Researcher: The target is a DUF2849 domain-containing protein from Neokomagataea.

Target sequence: MKRALRVGAGEGVVITANRLLDGAIVWLAADDIWLTRMQRANVFEPEAAVERVSALQSRAQSDGVVGIYEIAVRPEETGPMPVTMRERIRAFGPTVHPQFAYTAQEGVGA

Starting antibody Fv, numbered sequentially along each chain: VH: EVQLVQSGRGLVRPGGSLRLSCAASGFTFSDYAMSWVRQGPGMGLEWVSTISTSGGDIYYVDSVKGRFTISRDNSKDTLFLHMTSLRAEDTAVYYCAKNLFRNSPFQAFGSWGQGTLVTVSS VL: DIVMTQSPSTLSASVGDRVTITCRASQSISNDLAWYQQKPGKAPKLLMYKASTLHTGVPSRFSGSGSGTEFTLTISSLQTDDFATYYCQKISWKNPTFGPGTKVEIK

This is the structural model for those sequences.
Amino acid sequence: MKRALRVGAGEGVVITANRLLDGAIVWLAADDIWLTRMQRANVFEPEAAVERVSALQSRAQSDGVVGIYEIAVRPEETGPMPVTMRERIRAFGPTVHPQFAYTAQEGVGA
Amino acid sequence: EVQLVQSGRGLVRPGGSLRLSCAASGFTFSDYAMSWVRQGPGMGLEWVSTISTSGGDIYYVDSVKGRFTISRDNSKDTLFLHMTSLRAEDTAVYYCAKNLFRNSPFQAFGSWGQGTLVTVSS
Amino acid sequence: DIVMTQSPSTLSASVGDRVTITCRASQSISNDLAWYQQKPGKAPKLLMYKASTLHTGVPSRFSGSGSGTEFTLTISSLQTDDFATYYCQKISWKNPTFGPGTKVEIK
């Protein structure tokens, strides 16, 4: 089992899952509503996110979601941006607009 | 164009109450946390309070806890600060400020209102 | 609580000078720092965030550097429009904190 998510200074956390009925990728928004658009995801401090994920596990069945976990994000003017390429692809697909700080080849050393 | 237009100045005695308002336009108000920042005469900037996009999370500087209440009305794109039990040290220009970062609790103040002078004196 | 300090508190300079203002945090804040410019009687104006990212419309003579506990704002060639008070601010979740300010005055 992997350790808890490592979050750098200046990074926040969003909580994500898959909707059980159709497998859609969802993010936890304000008021504990699961939405399909990451731009609306609530950004937590790391410690708060750990507590929130633990509480959400007990609600997973009634919320109709599976695989609740947290990811690290950087705050941007356009919305939260996943730190890792894997999570950026999950949120936005393989193409990222140039105005975001990331490219499809973020890990190449840019 | 982002605009934050604040209510006019207030003069109150110690122990009094006042409600400030800040009308927003030019952006999707409900996508941004909003804050109040104040500046006493000849003083630096002091953050006062922040309210999250939905109003679900609210933070205050310690000196105003229990006396000030921040609120927002997302249907009218308006931010409020209800101040009670006012003290002489609350005398300041109060600015409303829009968070730079969309849908984020990280607070950098991208746009500011014109300021509202609040004077608390006998 | 993280304390922000600035130095110098007041700086006298001439048009054309290179000006450097320092901000220090009592604990590491990574690059979570913003800089503001304020002129008398006016609201503050955001200059940059994330220590070195210029906000839209800010002239390129302004630059920022630093991470962790020490940050600098540099004006490469001071203009008449740049005489103002400059504040740093810790970008934070719950308790953003401003530095005490640095006043840049005409020499």

Modeller: Every structure and binding outcome here comes from computation rather than measurement.

Researcher: The first candidate carries heavy-chain N103L with light-chain K50T and W93R, all in the binding loops. Does it gain or lose affinity?

Modeller: The starting antibody has no reliable placement on the target, so the old residues have no known partners. The candidate is predicted to lose affinity and is also unplaced. The start remains the working design.

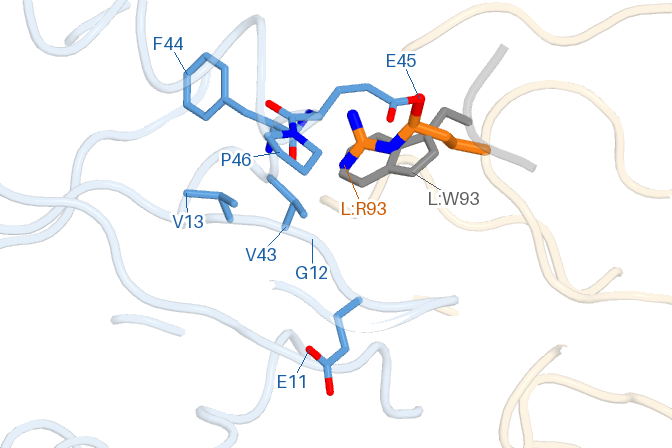
Light-chain W93R near target E11, V43 and E45, with the old side chain gray, the new one orange and target residues blue. Dashes in these pictures mark polar contacts in a single prediction; only those that persist from model to model count as bonds in the text.

Researcher: What happens to binding with heavy-chain S54A in CDR-H2 and F101V in CDR-H3?

Modeller: Predicted binding deteriorates. These remove a hydroxyl and an aromatic ring, but without a dependable pose I cannot say which matters.

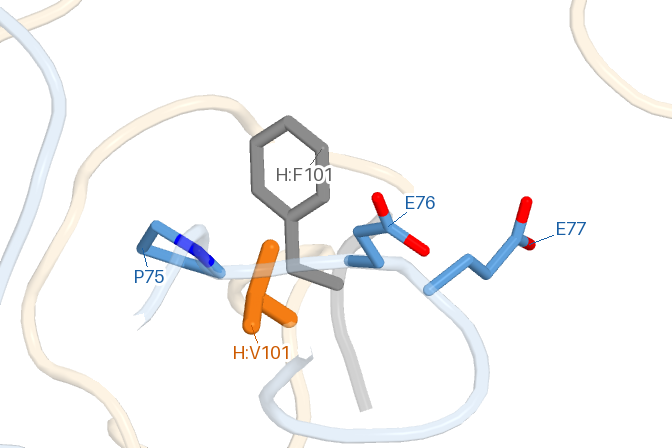
Heavy-chain F101V with target P75, E76 and E77.

Researcher: Do heavy-chain Y32R and S104R with light-chain W93Y retain, exceed or fall short of the working design's binding?

Modeller: They are predicted to fall short. Two added positive charges bring no settled pose.

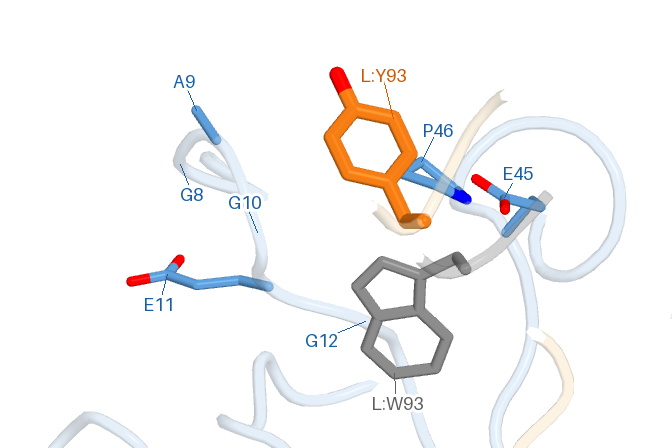
Light-chain W93Y near target G10, E11 and E45, with the old binder laid onto the new pose.

Researcher: Describe binding with heavy-chain S54A, S104Y and P105D.

Modeller: It is modelled as weaker. Replacing proline can loosen a loop, but the placement is too uncertain to support that explanation.

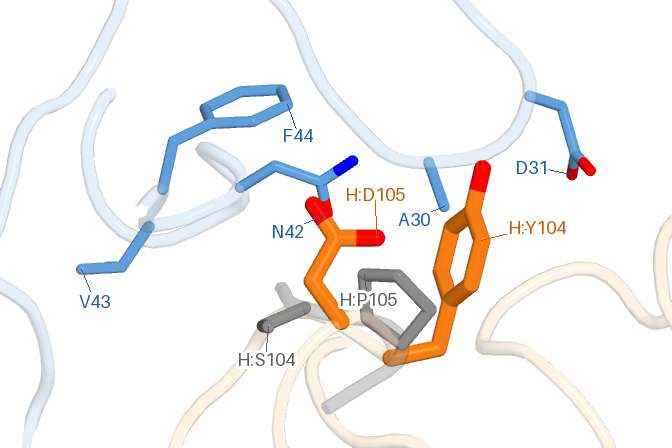
Heavy-chain S104Y and P105D near target N42, V43 and F44, with the old binder laid onto the new pose.

Researcher: Is affinity gained or lost with heavy-chain Y32V, F101I and P105L?

Modeller: The prediction is a loss. Three aliphatic side chains leave the antibody unplaced.

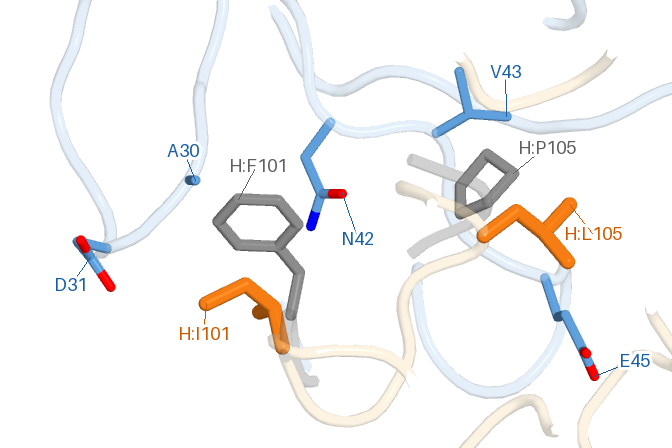
Heavy-chain F101I and P105L near target N42, V43 and E45, with the old binder laid onto the new pose.

Researcher: What happens with heavy-chain Y32K and R102I plus light-chain S30I?

Modeller: Computed binding deteriorates. A positive charge shifts from CDR-H3 to CDR-H1, with no trustworthy contacts to interpret.

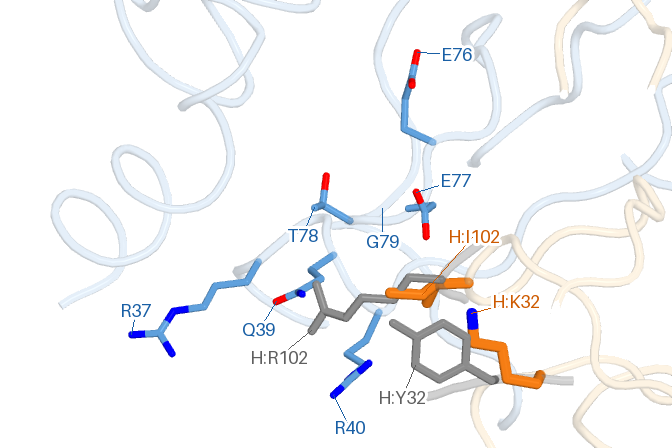
Heavy-chain R102I and Y32K near target Q39, R40 and E77.

Researcher: How do light-chain W93Y and K94L, neighbours in CDR-L3, measure up to the working design?

Modeller: They fall short in predicted binding. The loop has a smaller ring and one less charge, and the pose stays unresolved.

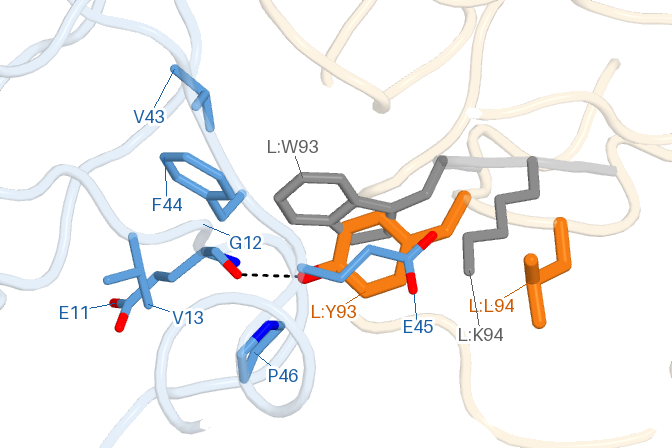
Light-chain W93Y and K94L near target E11, V43 and E45.

Researcher: Describe binding with heavy-chain N103E and light-chain W93K.

Modeller: It is expected to be weaker. Both positions become charged, without any convincing docking.

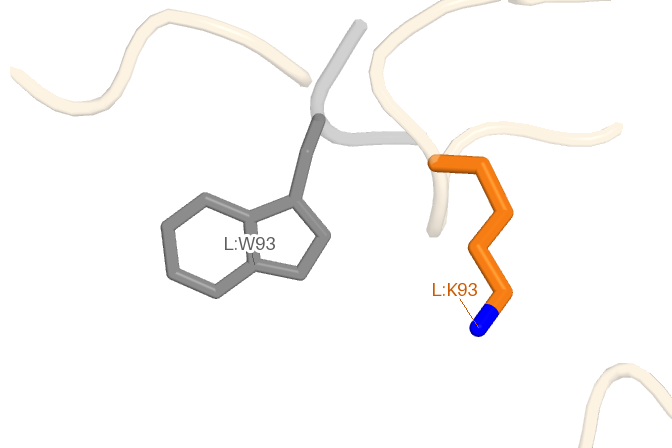
Light-chain W93K, with the old binder laid onto the new pose and no target residue close enough to draw.

Researcher: Do heavy-chain D31P and F106R gain or lose affinity?

Modeller: They are predicted to lose it, again with no clear placement to explain why. The start is still the working design.

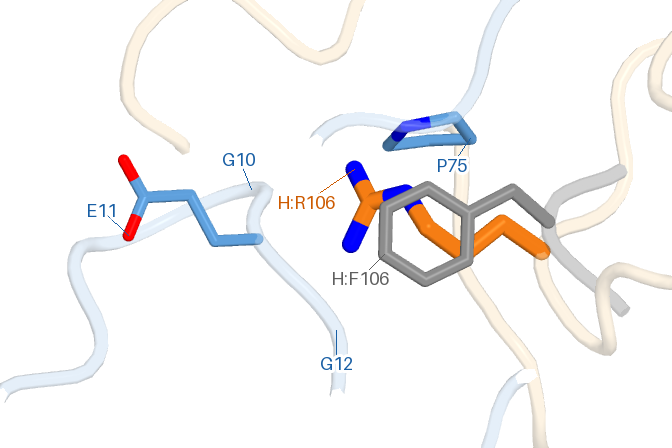
Heavy-chain F106R near target G10, E11 and P75.

Researcher: What happens with heavy-chain D31E in CDR-H1 and light-chain Y49N in the framework?

Modeller: Predicted binding improves greatly, and this becomes the working design. A credible pose emerges, with heavy-chain E31 forming a salt bridge to target R40 and light-chain N49 grazing target E77. The longer acid may reach its partner more easily, or removing the tyrosine may make room, but neither substitution is isolated.

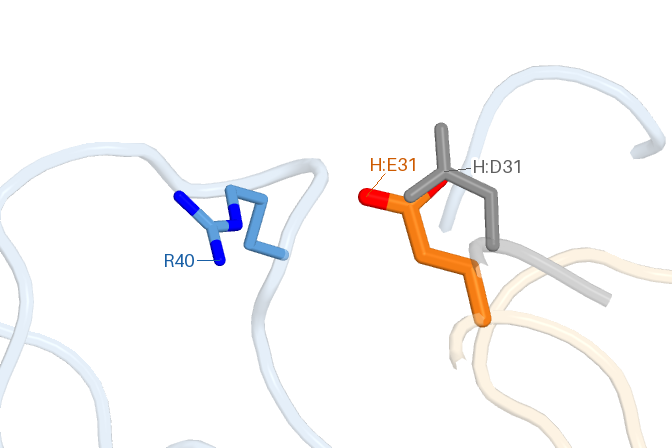
Heavy-chain D31E with target R40.

Researcher: Take heavy-chain R102W and F106R with light-chain K94M. Heavy-chain R102 lies against target Q39, T78 and G79 and hydrogen-bonds to the backbones of E76 and T78. Heavy-chain F106 rests on target G10 and P75, and light-chain K94 pairs with target E45. Is binding retained, exceeded or reduced?

Modeller: Predicted binding falls far short, and the pose is no longer reliable. Methionine cannot form the salt bridge, arginine brings charge to a nonpolar contact, and tryptophan may crowd its site. Any could contribute.

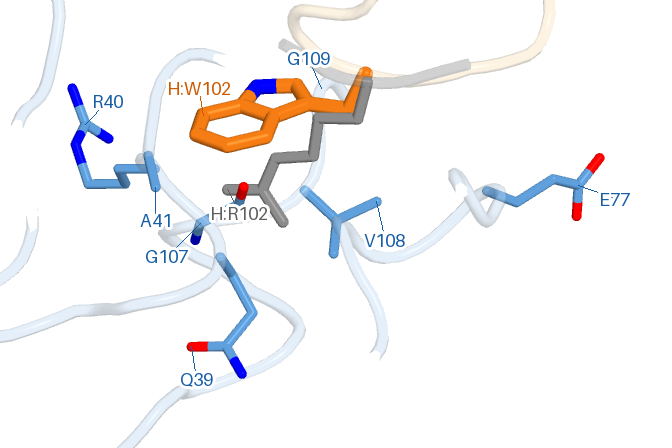
Heavy-chain R102W near target Q39, R40 and E77.

Researcher: Describe binding with heavy-chain G56R and light-chain W93F. The glycine has no consistent partner, while the tryptophan covers target E11, G12, V43, E45 and P75.

Modeller: Modelled binding is about the same, so neither is kept. Heavy-chain R56 forms a salt bridge with target D32 but sits near the similarly charged R52. Light-chain F93 gives up target V43 and P75 and picks up G10, while light-chain N31 and D32 engage target R74. Heavy-chain R102 loses its Q39 packing and both hydrogen bonds, so gains and losses may cancel.

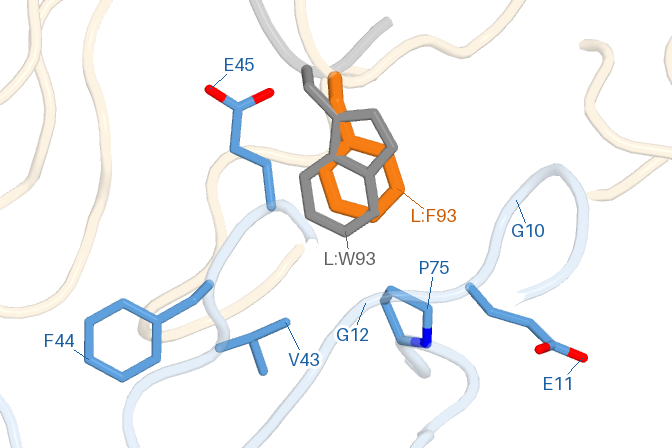
Light-chain W93F with target G10, E11, G12, V43 and E45.

Researcher: Now light-chain S30A and D32N. The serine brushes target A9, and the aspartate hydrogen-bonds to the backbone of target G10. Is affinity gained or lost?

Modeller: It is predicted to be lost. The alanine packs against target A9, but the asparagine only skims A9 and G10. Despite some new contacts elsewhere, heavy-chain R102 also loses its backbone bond to target E76. The charged aspartate may be the better anchor, though it is not changed alone.

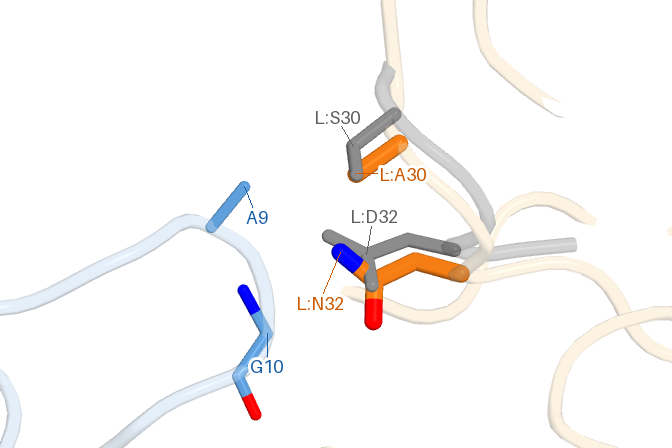
Light-chain D32N and S30A with target A9 and G10.

Researcher: What happens with heavy-chain R102L and F106L plus light-chain W93F? The arginine holds the target's Q39 and E76 region, the phenylalanine meets G10 and P75, and the tryptophan spans the patch around V43.

Modeller: Predicted binding improves, and all three enter the working design. Heavy-chain L102 keeps the packing on target Q39, T78 and G79 and the backbone bond to E76, suggesting that charge is dispensable there. Heavy-chain L106 keeps target P75, and light-chain F93 keeps E11, G12, V43 and E45. Heavy-chain Y59, F101 and S104 add packing on target E45, E77 and P75 respectively. Smaller hydrophobic side chains may let the loops seat more closely.

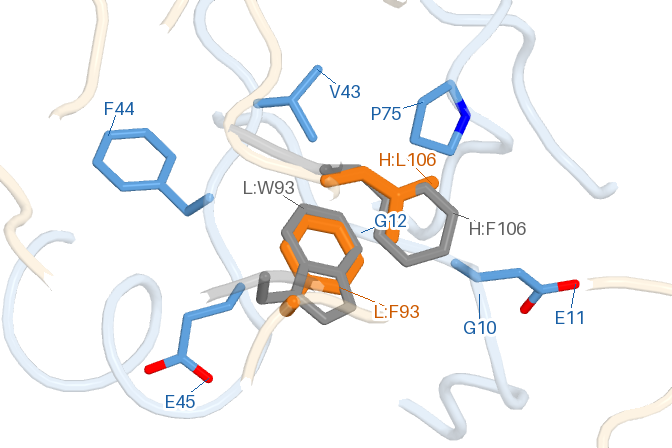
Light-chain W93F and heavy-chain F106L with target G12, V43, E45 and P75.

Researcher: Consider heavy-chain N103D and light-chain K94L. The asparagine hydrogen-bonds to the backbone of target Q39 and pairs backbone to backbone with V43. The lysine forms salt bridges with target E45 and E47. Does binding hold, rise or fall short?

Modeller: It is predicted to fall far short, with no dependable pose. Aspartate lacks asparagine's side-chain hydrogen-bond donor, and leucine cannot pair with acids. Either loss could explain it.

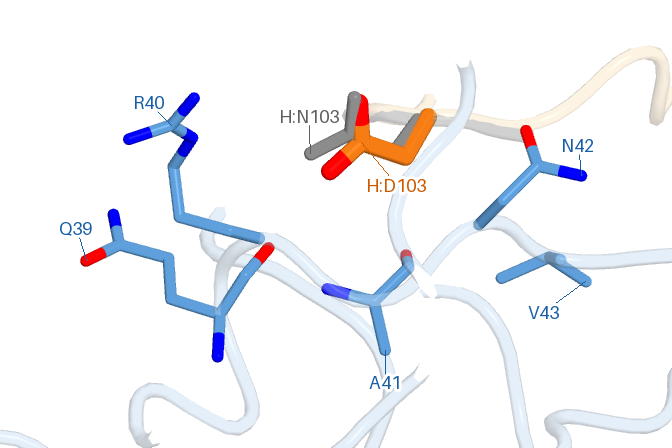
Heavy-chain N103D near target Q39, R40 and V43, with the variant laid onto the earlier design's pose.

Researcher: Describe binding with heavy-chain G56R and F109W, where neither old residue consistently touches the target.

Modeller: It is modelled as tighter, and both are kept. Heavy-chain R56 bridges to target D32 and packs against R52 despite their shared charge. W109 stays out of steady contact, and heavy-chain P105 loses its packing on target V43. The salt bridge plausibly helps, but G56R also appears in a candidate that stays level, so context or the tryptophan may matter.

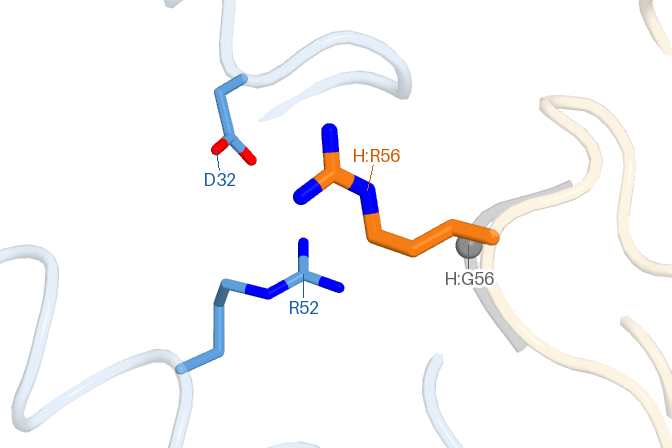
Heavy-chain G56R with target D32 and R52.

Researcher: Do heavy-chain E31D, F101Y and Q107N gain or lose affinity? E31 now only grazes target R40, F101 lies along target P75, E76 and E77, and Q107 has no regular partner.

Modeller: They are predicted to gain affinity and are carried forward. The restored D31 forms a salt bridge with target R40, so glutamate's extra length is evidently not required. Y101 keeps the same packing, and N107 has no steady contact. The renewed bridge may contribute, but the three cannot be separated.

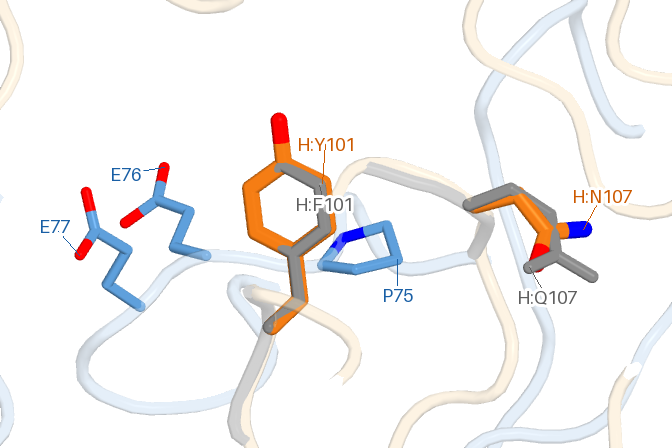
Heavy-chain F101Y and Q107N with target P75, E76 and E77.

Researcher: Which design is best overall?

Modeller: That one, with a confidently modelled interface and far better predicted binding than the start: VH: EVQLVQSGRGLVRPGGSLRLSCAASGFTFSDYAMSWVRQGPGMGLEWVSTISTSGRDIYYVDSVKGRFTISRDNSKDTLFLHMTSLRAEDTAVYYCAKNLYLNSPLNAWGSWGQGTLVTVSS VL: DIVMTQSPSTLSASVGDRVTITCRASQSISNDLAWYQQKPGKAPKLLMNKASTLHTGVPSRFSGSGSGTEFTLTISSLQTDDFATYYCQKISFKNPTFGPGTKVEIK

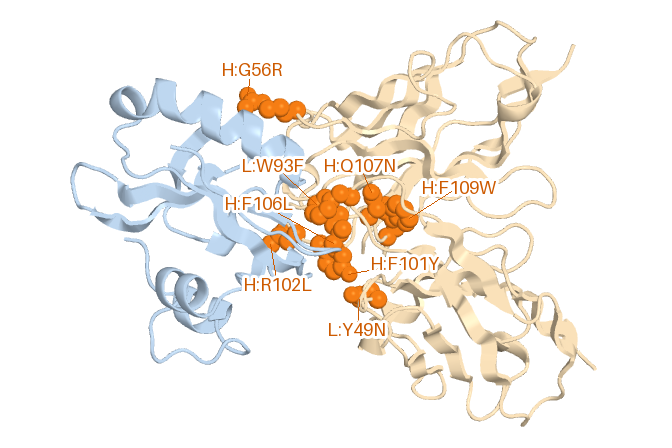
The whole final complex, with the target pale blue, the binder pale orange and side chains that differ from the start as orange spheres.

Researcher: What does this target want from a binder?

Modeller: The predictions favor a CDR-H3 that combines snug packing with backbone hydrogen bonds. That means an aromatic ring at heavy-chain 101 along target P75 to E77, leucines at 102 and 106, and asparagine at 103 to bond with the target's Q39 backbone. Light-chain 93 suits a phenylalanine over target G12 and V43.

Around that core, they favor complementary charges: heavy-chain D31 for target R40, heavy-chain R56 for target D32, light-chain D32 for target R74, and light-chain K94 for target E45 and E47. Light-chain N49 arrives with the first credible pose, though its role is unclear.

They argue against removing light-chain K94 or D32, replacing heavy-chain N103, or putting a positive charge at heavy-chain 106 or light-chain 93. Those substitutions all come in combinations, so each warning is an inference.